User: The target is an ArsR family helix-turn-helix transcriptional regulator from Geotalea, or possibly one domain of it.

Target sequence: MTVEEQALLIRILGHPVRLRIVTELGDRCVCVKEMWQHLCLPQAVVSQHLKVLKESGIVTARREGTRVCYSLQAELMAELVTVLSPRKVPAPCASDPSGRQ

Starting nanobody, numbered sequentially along the chain: QVQLQESGGGLVQAGGSLRLSCAASGTDFRNNGMGWYRQAPGKQREWVAGIYSSGRTNYADFVKGRFTISRDNAKNTVFLQMNSLKPEDTAVYYCNRLFQGLDGEEDPWGKGTQVTVSS

The two are predicted to dock like this:
């Protein structure tokens, strides 16, 4: 991911409804009807935010029989967690003699 | 002063192919995610495909592997290769930055390019 893509995905997650959807999903696959019931939101509102999350690639949809269920894209989410985690910054303006590439 | 110019549309028979192009100016093209949208008469504009600055792509469910989005950052151009076209793909096709309308933000739209698929 580029920094621009990272910033955009973080902005997309920065909406309360979209953040709640992501929290509901966790590491599970959740069908859309259960989702709006648990969130206590109108179907149209949840569907609108799921469309944004799907366009971003944060969620994927899967057909399970007659139902449509959503899950998080685990690799994308793991990259975002890494971006937000504290880490050591390389020595400024100097070549590090240890560890190459 | 964002300007978007779509081209490459036309009349094609079902099962045929078209390649759409979008020239973008007045934007930091290579740093932005770009997408294709379409609007059929009497319907709302809908997202078709997106491509991020990293080259990561994503598609609407109705595409089902038939379309491929790509970009040429040196030419500030986004493409949509459309294969196995169906009459239901008939629409005006637009390009723009991704997530138009997100949180009330919307960039100006271009004129679009008409795609007509006959049965």
């Amino acid at each position: 991911m580029t920094v621009e893509e990272q910033a955009l995905l973080i902005r997309i997650l920065g909406h309360p409804v979209r953040l709640r959807i992501v929290t509901e999903l966790g590491d599970r696959c959740v069908c859309v009807k259960e989702m709006w019931q648990h969130l206590c939101l109108p179907q149209a509102v949840v569907s609108q935010h799921l469309k944004v999350l799907k366009e971003s690639g944060i969620v994927t949809a899967r057909r399970e029989g007659t139902r449509v269920c959503y899950s998080l894209q685990a690799e994308l989410m793991a990259e975002l967690v890494t971006v937000l985690s504290p880490r050591k910054v390389p020595a400024p303006c100097a070549s590090d003699p240890s560890g190459r590439q | 002063q964002v300007q978007l110019q779509e081209s490459g549309g036309g009349l094609v028979q079902a099962g045929g192919s078209l390649r759409l192009s979008c020239a973008a100016s007045g934007t930091d093209f290579r740093n932005n995610g770009m997408g294709w949208y379409r609007q059929a008469p009497g319907k709302q504009r809908e997202w078709v495909a997106g491509i991020y600055s990293s080259g990561r792509t994503n598609y609407a469910d109705f595409v089902k592997g038939r379309f491929t989005i790509s970009r040429d950052n040196a030419k500030n151009t986004v493409f949509l290769q459309m294969n196995s076209l169906k009459p239901e793909d008939t629409a005006v096709y637009y390009c723009n930055r991704l997530f138009q309308g997100l949180d009330g933000e919307e960039d100006p739209w271009g004129k679009g390019t008409q795609v007509t698929v006959s049965s």

Reply: All the structures and binding outcomes here are computer predictions rather than measurements.

User: What happens with S54K in the nanobody's CDR2?

Reply: Ser54 hydrogen-bonds to the target's Glu5. The mutant is expected to be a stronger binder and becomes the template. Lys54 only grazes target Met1, but its neighbours rearrange. Binder Arg56 lets go of Glu5 and the Ser56 backbone, and Ser53 releases Thr2. The backbones of binder Gly33 and Ser53 now bond to Glu5, and that of Asn31 to Thr2. The benefit probably comes from this new network around the start of the target chain.

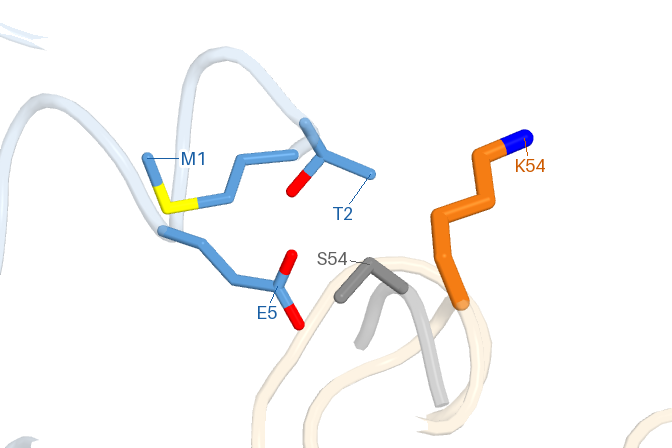
S54K near target Met1, Thr2 and Glu5, with the old side chain gray, the new one orange and target residues blue. These views use one predicted model apiece and draw its polar contacts as dashes; only those that persist from model to model count as bonds in the text.

User: How does Y52R, also in CDR2, compare with that template?

Reply: Tyr52 lies against the target's Glu5 and Ser56 and hydrogen-bonds to the Ser56 backbone. Computed binding goes down sharply, so tyrosine stays. Arginine keeps that bond and the Glu5 contact, but no longer rests against Ser56. Binder Tyr37 gains a bond to target Glu55, while Gly33 loses its bond to Glu5. A flexible, charged chain seems a poor replacement for the broad ring, even beside a glutamate.

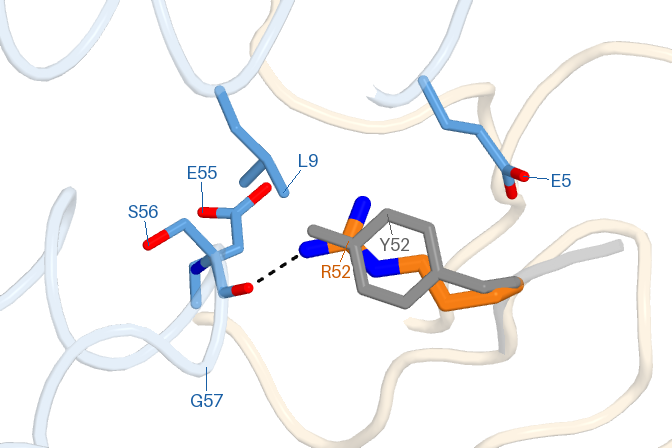
Y52R with target Glu5, Leu9, Glu55, Ser56 and Gly57.

User: And Y52H?

Reply: This replaces the same tyrosine, spanning target Glu5 and Ser56. The mutant is a far poorer predicted binder and is set aside. Histidine only brushes those residues and lacks the backbone bond. Its smaller ring probably cannot reach far enough.

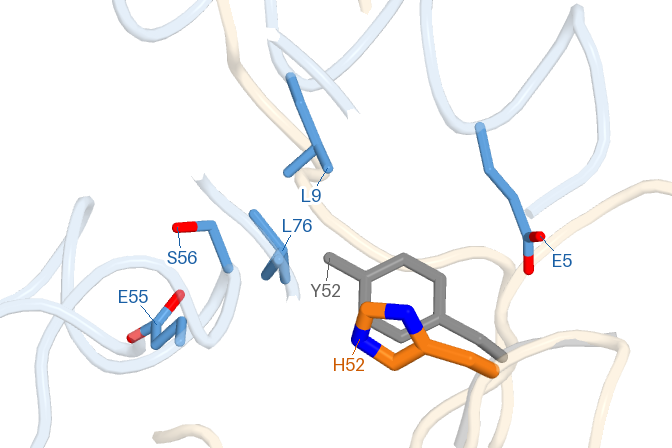
Y52H with target Glu5, Leu9, Glu55, Ser56 and Leu76.

User: What about N31Y in CDR1?

Reply: Asn31 touches the target's Thr2 and Glu4, and its backbone bonds to Thr2. The substitution is predicted to be harmful, so it is dropped. Tyr31 retains the backbone bond and the Glu4 contact but no longer sits snugly against Thr2. The compact asparagine may simply fit this polar spot better.

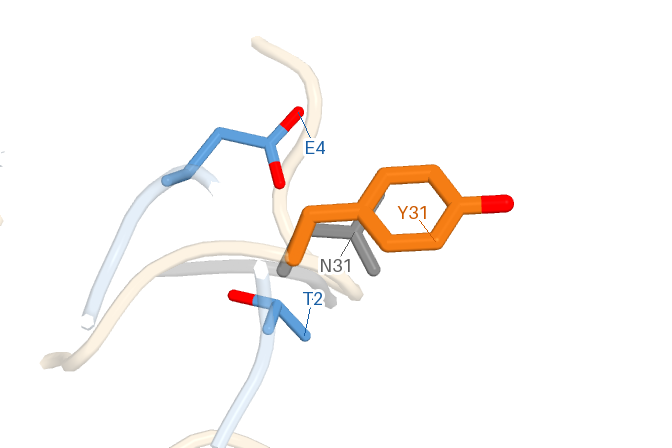
N31Y beside target Thr2 and Glu4.

User: What does Y59F do in CDR2?

Reply: Tyr59 makes only glancing contact with the target's Lys54. Computed binding hardly moves, and the template keeps tyrosine. Phe59 bonds to that lysine through its backbone, which needs no particular side chain. The tyrosine hydroxyl appears to contribute little.

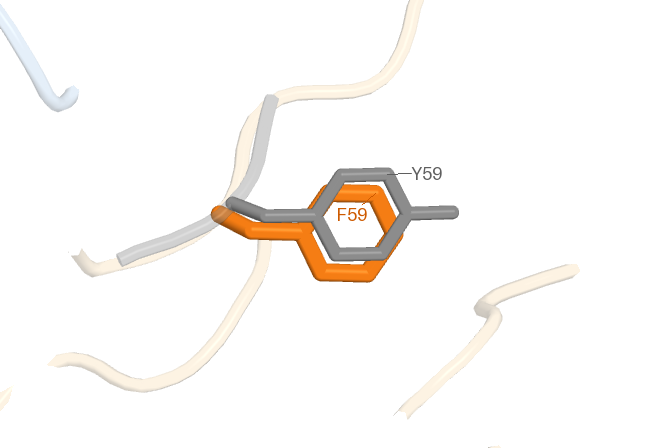
Y59F, with no target residue near enough to be drawn.

User: How does S53Y fare, in the same loop?

Reply: Ser53 hydrogen-bonds to the target's Glu5 through both its side chain and its backbone. By the model, the mutant is much less likely to bind, and serine stays. Tyr53 leans on Thr2 and Glu5 without those bonds, and the backbone bonds from binder Asn31 and Gly33 vanish too. Binder Tyr52 gains a bond to the Glu55 backbone and Lys54 meets Thr2, but these apparently cannot make up for the disrupted network.

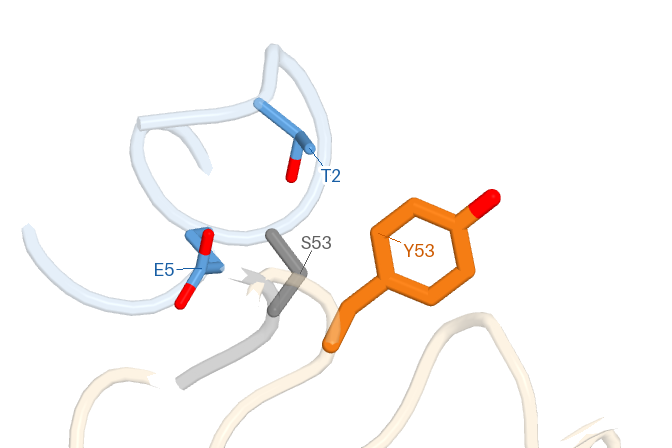
S53Y beside target Thr2 and Glu5.

User: What is the prediction for G33S in CDR1?

Reply: Gly33 offers its backbone to the target's Glu5 for a hydrogen bond. The mutant is expected to be a weaker binder and is not kept. Ser33 bonds to Glu5 through its side chain instead, and binder Tyr52 picks up contact with target Leu9. The contacts alone do not explain the drop, though glycine may allow a closer approach.

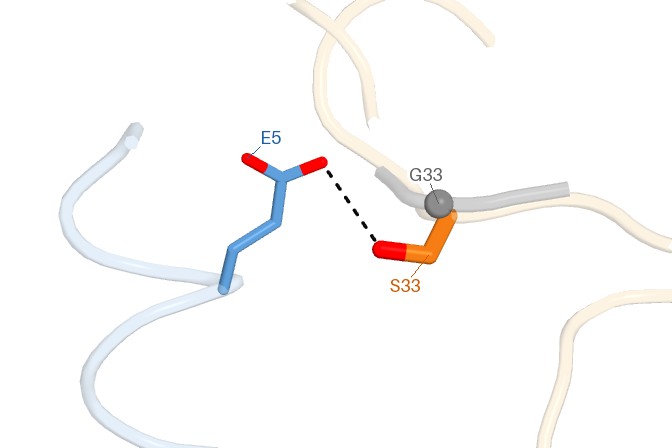
G33S beside target Glu5.

User: Suppose we make S53F?

Reply: This again removes the serine that hydrogen-bonds to target Glu5. Computed binding falls steeply, leaving the template unchanged. Phe53 rests against Glu4 and Glu5, while binder Asn31 loses its hold on Thr2 and Glu4, and Gly33 its bond to Glu5. Binder Tyr37 and Tyr52 gain bonds to Glu55, and Lys54 touches Thr2. As with tyrosine, a bulky ring probably displaces a polar network it cannot replace.

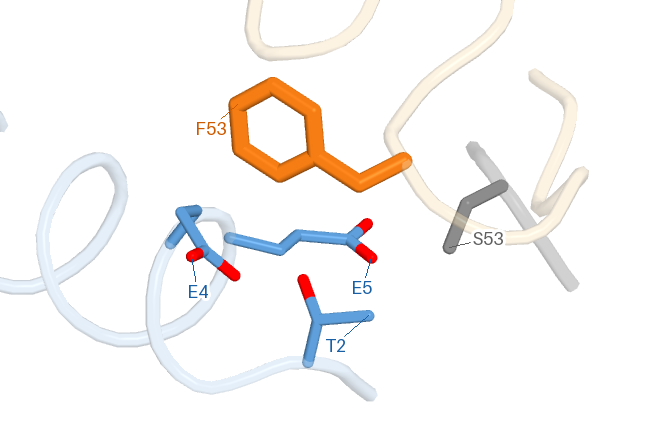
S53F with target Thr2, Glu4 and Glu5.

User: And Y59L?

Reply: Tyr59 is the residue that just skims target Lys54. The substitution is predicted to be harmless, but offers no gain and is not adopted. Leu59 has no lasting contact with the target. Together with the phenylalanine result, this suggests that the side chain here lies outside the working interface.

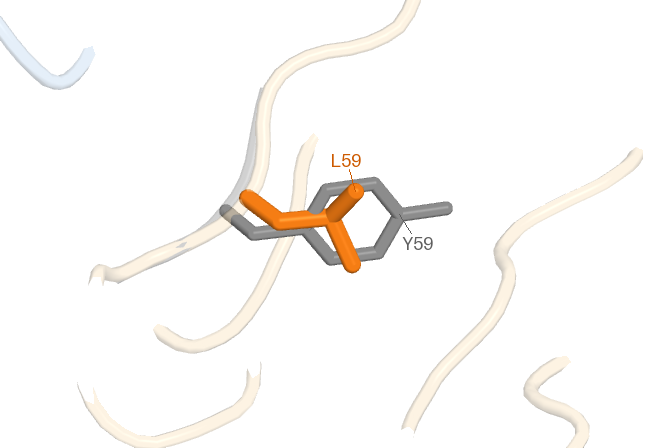
Y59L, with no target residue close enough to appear.

User: Moving to CDR3, what about F99L?

Reply: Phe99 sits against the target's Leu8, Ile12, Glu55 and Ser56, a partly hydrophobic patch on its helices. The mutant is a better predicted binder and takes over as the template. Leu99 keeps those contacts, adds Val52 and bonds to Glu55 through its backbone. Framework Tyr37 now touches and hydrogen-bonds to Glu55, and binder Arg56 forms a salt bridge with target Glu75. Removing the bulky ring may let the surfaces settle together more closely.

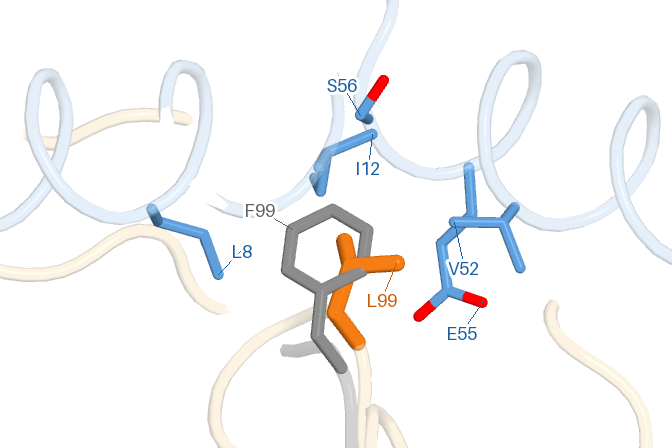
F99L among target Leu8, Ile12, Val52, Glu55 and Ser56.

User: What does S53D do to this template?

Reply: Ser53 still has its side-chain and backbone bonds to target Glu5. Computed binding goes down, so serine is retained. Asp53 scarcely reaches Glu5, and the backbone bonds from binder Asn31 and Gly33 are lost again. Binder Arg56 switches its salt bridge from Glu75 to Glu5. Repulsion between aspartate and glutamate may contribute, but what every replacement here shares is the loss of the network around serine.

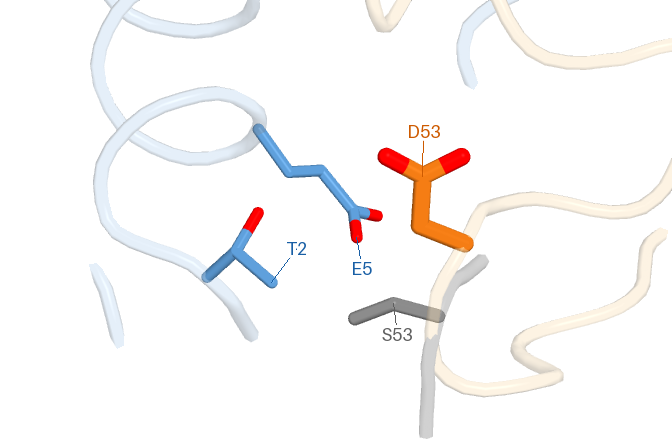
S53D near target Thr2 and Glu5.

User: How about E105T in CDR3?

Reply: Glu105 forms a salt bridge with the target's Arg11. The mutant is expected to bind about as well as the template, which stays as it is. Thr105 makes no persistent contact, binder Leu102 loses its contact and backbone bond with Arg11, and the bridge from binder Arg56 to Glu75 goes too. These interactions seem dispensable, perhaps because exposed charges are nearly as well satisfied by water.

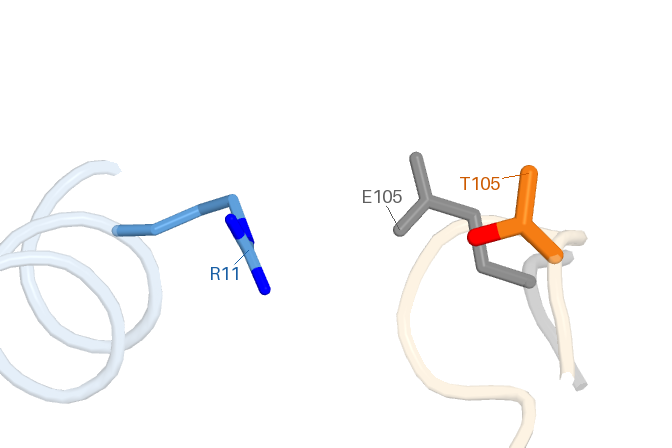
E105T near target Arg11.

User: What happens with N58H in CDR2?

Reply: Asn58 hydrogen-bonds to the backbone of the target's Lys54 and Glu55. The substitution is predicted to be helpful, and the mutant becomes the template. His58 bonds to the backbone of Glu55 and Gly57 and lies against Ser56 and Gly57, where a target helix gives way to a loop. Binder Leu102 loses its backbone bond to Arg11. Histidine probably suits this turn because it combines hydrogen bonding with a flat surface that can cover exposed backbone.

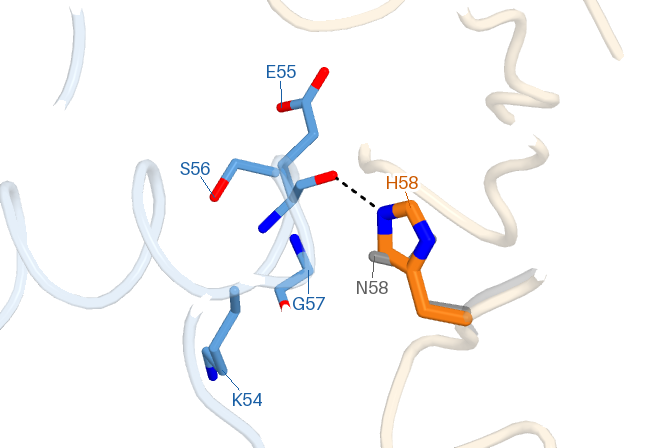
N58H with target Lys54, Glu55, Ser56 and Gly57.

User: With histidine in place, what does the reversal L99F do?

Reply: Leu99 touches target Leu8, Ile12, Val52, Glu55 and Ser56, and its backbone bonds to Glu55. By the model, the mutant is less likely to bind, so leucine stays. Phe99 keeps most of these interactions but loses Val52, and binder His58 loses its bond to Gly57. This agrees with the earlier comparison and suggests that the ring is too bulky for the best fit.

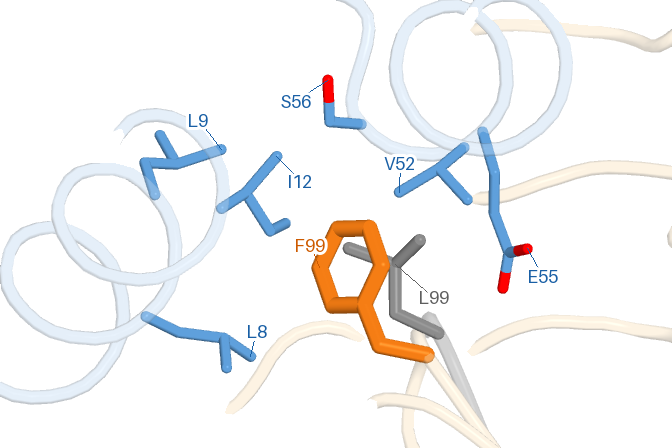
L99F among target Leu8, Leu9, Ile12, Val52, Glu55 and Ser56.

User: What is expected for Y52A?

Reply: Tyr52 still covers target Glu5 and Ser56 and bonds to the Ser56 backbone. The mutant is expected to be a much weaker binder and is discarded. The model cannot place it on the target with confidence, so there are no reliable new contacts to describe. Along with the arginine and histidine results, this suggests that the full tyrosine side chain anchors the interface.

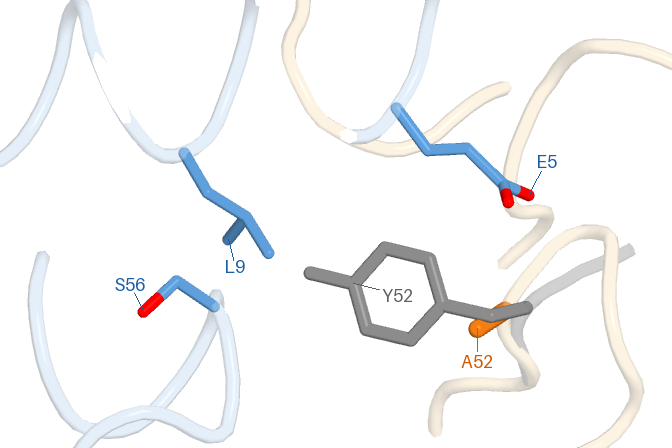
Y52A laid onto the template's pose, with target Glu5, Leu9 and Ser56.

User: And L102F in CDR3?

Reply: Leu102 rests against the target's Ile12. Computed binding is essentially unchanged, and leucine remains. Phe102 spreads across Leu8, Arg11, Ile12, Arg18 and Val52. The contacts do not explain why this wider footprint brings no benefit, but they show that touching more residues need not improve a prediction.

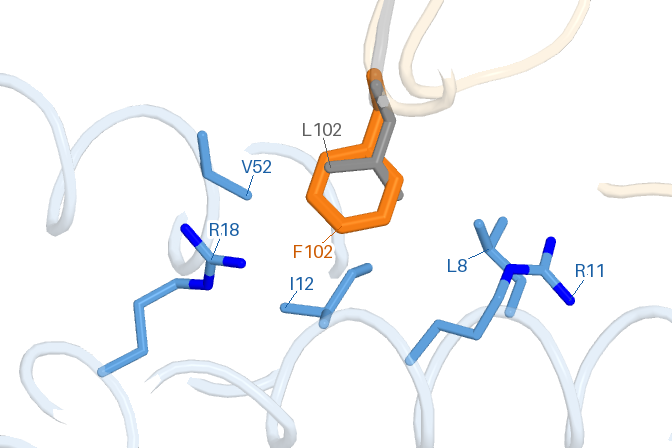
L102F with target Leu8, Arg11, Ile12, Arg18 and Val52.

User: What about L99G?

Reply: Leu99 occupies the patch formed by target Leu8, Ile12, Val52, Glu55 and Ser56, with a backbone bond to Glu55. The substitution is predicted to be roughly neutral and is not carried forward. Gly99 only grazes Leu8, and binder Tyr37 loses its contact and bond with Glu55. It is unclear why these losses cost so little. Leucine's advantage over phenylalanine may owe more to shedding bulk than to filling the patch.

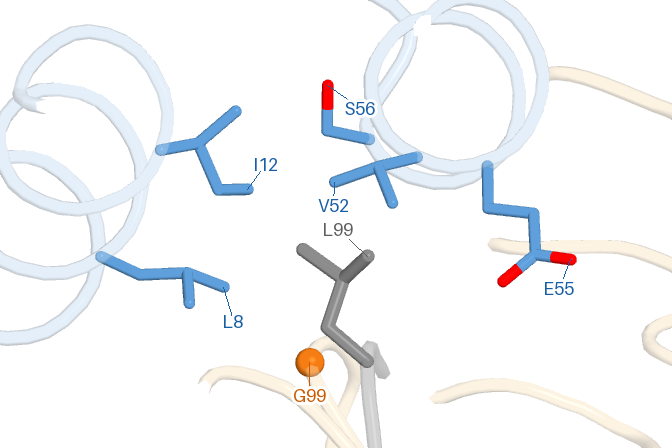
L99G with target Leu8, Ile12, Val52, Glu55 and Ser56.

User: Which design comes out best, and what does this target want from a binder?

Reply: The best carries S54K, N58H and F99L. It is a far better predicted binder than the starting nanobody, and its interface is modelled with confidence.

Final sequence: QVQLQESGGGLVQAGGSLRLSCAASGTDFRNNGMGWYRQAPGKQREWVAGIYSKGRTHYADFVKGRFTISRDNAKNTVFLQMNSLKPEDTAVYYCNRLLQGLDGEEDPWGKGTQVTVSS

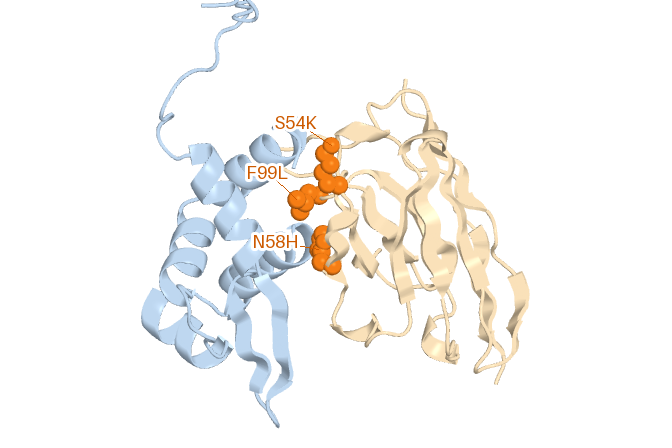
The final complex, with the target pale blue, the binder pale orange and the side chains that differ from the start as orange spheres.

The predictions favor a close polar fit around the target's Thr2 and Glu5, supplied by compact residues in the binder: Asn31, Gly33 and Ser53. Lysine is preferred to serine at binder position 54, apparently through its effect on that network. Along target Glu55, Ser56 and Gly57, they favor Tyr52 and His58, whose rings cover the surface while bonding to its backbone.

At binder position 99, facing target Leu8, Ile12 and Val52, leucine is favored over phenylalanine, although glycine does about as well. Positions 59, 102 and 105 tolerate the substitutions tried. The final model also has salt bridges from binder Arg56 to target Glu75 and Glu79, and from binder Asp103 to target Arg11, while binder Asp28 lies near the like-charged Glu4. None of these binder residues is substituted here, so their importance is unknown.

Above all, the predictions argue against replacing Tyr52 or putting an aromatic ring at 53. They also disfavor aspartate at 53, tyrosine at 31, serine at 33 and phenylalanine at 99.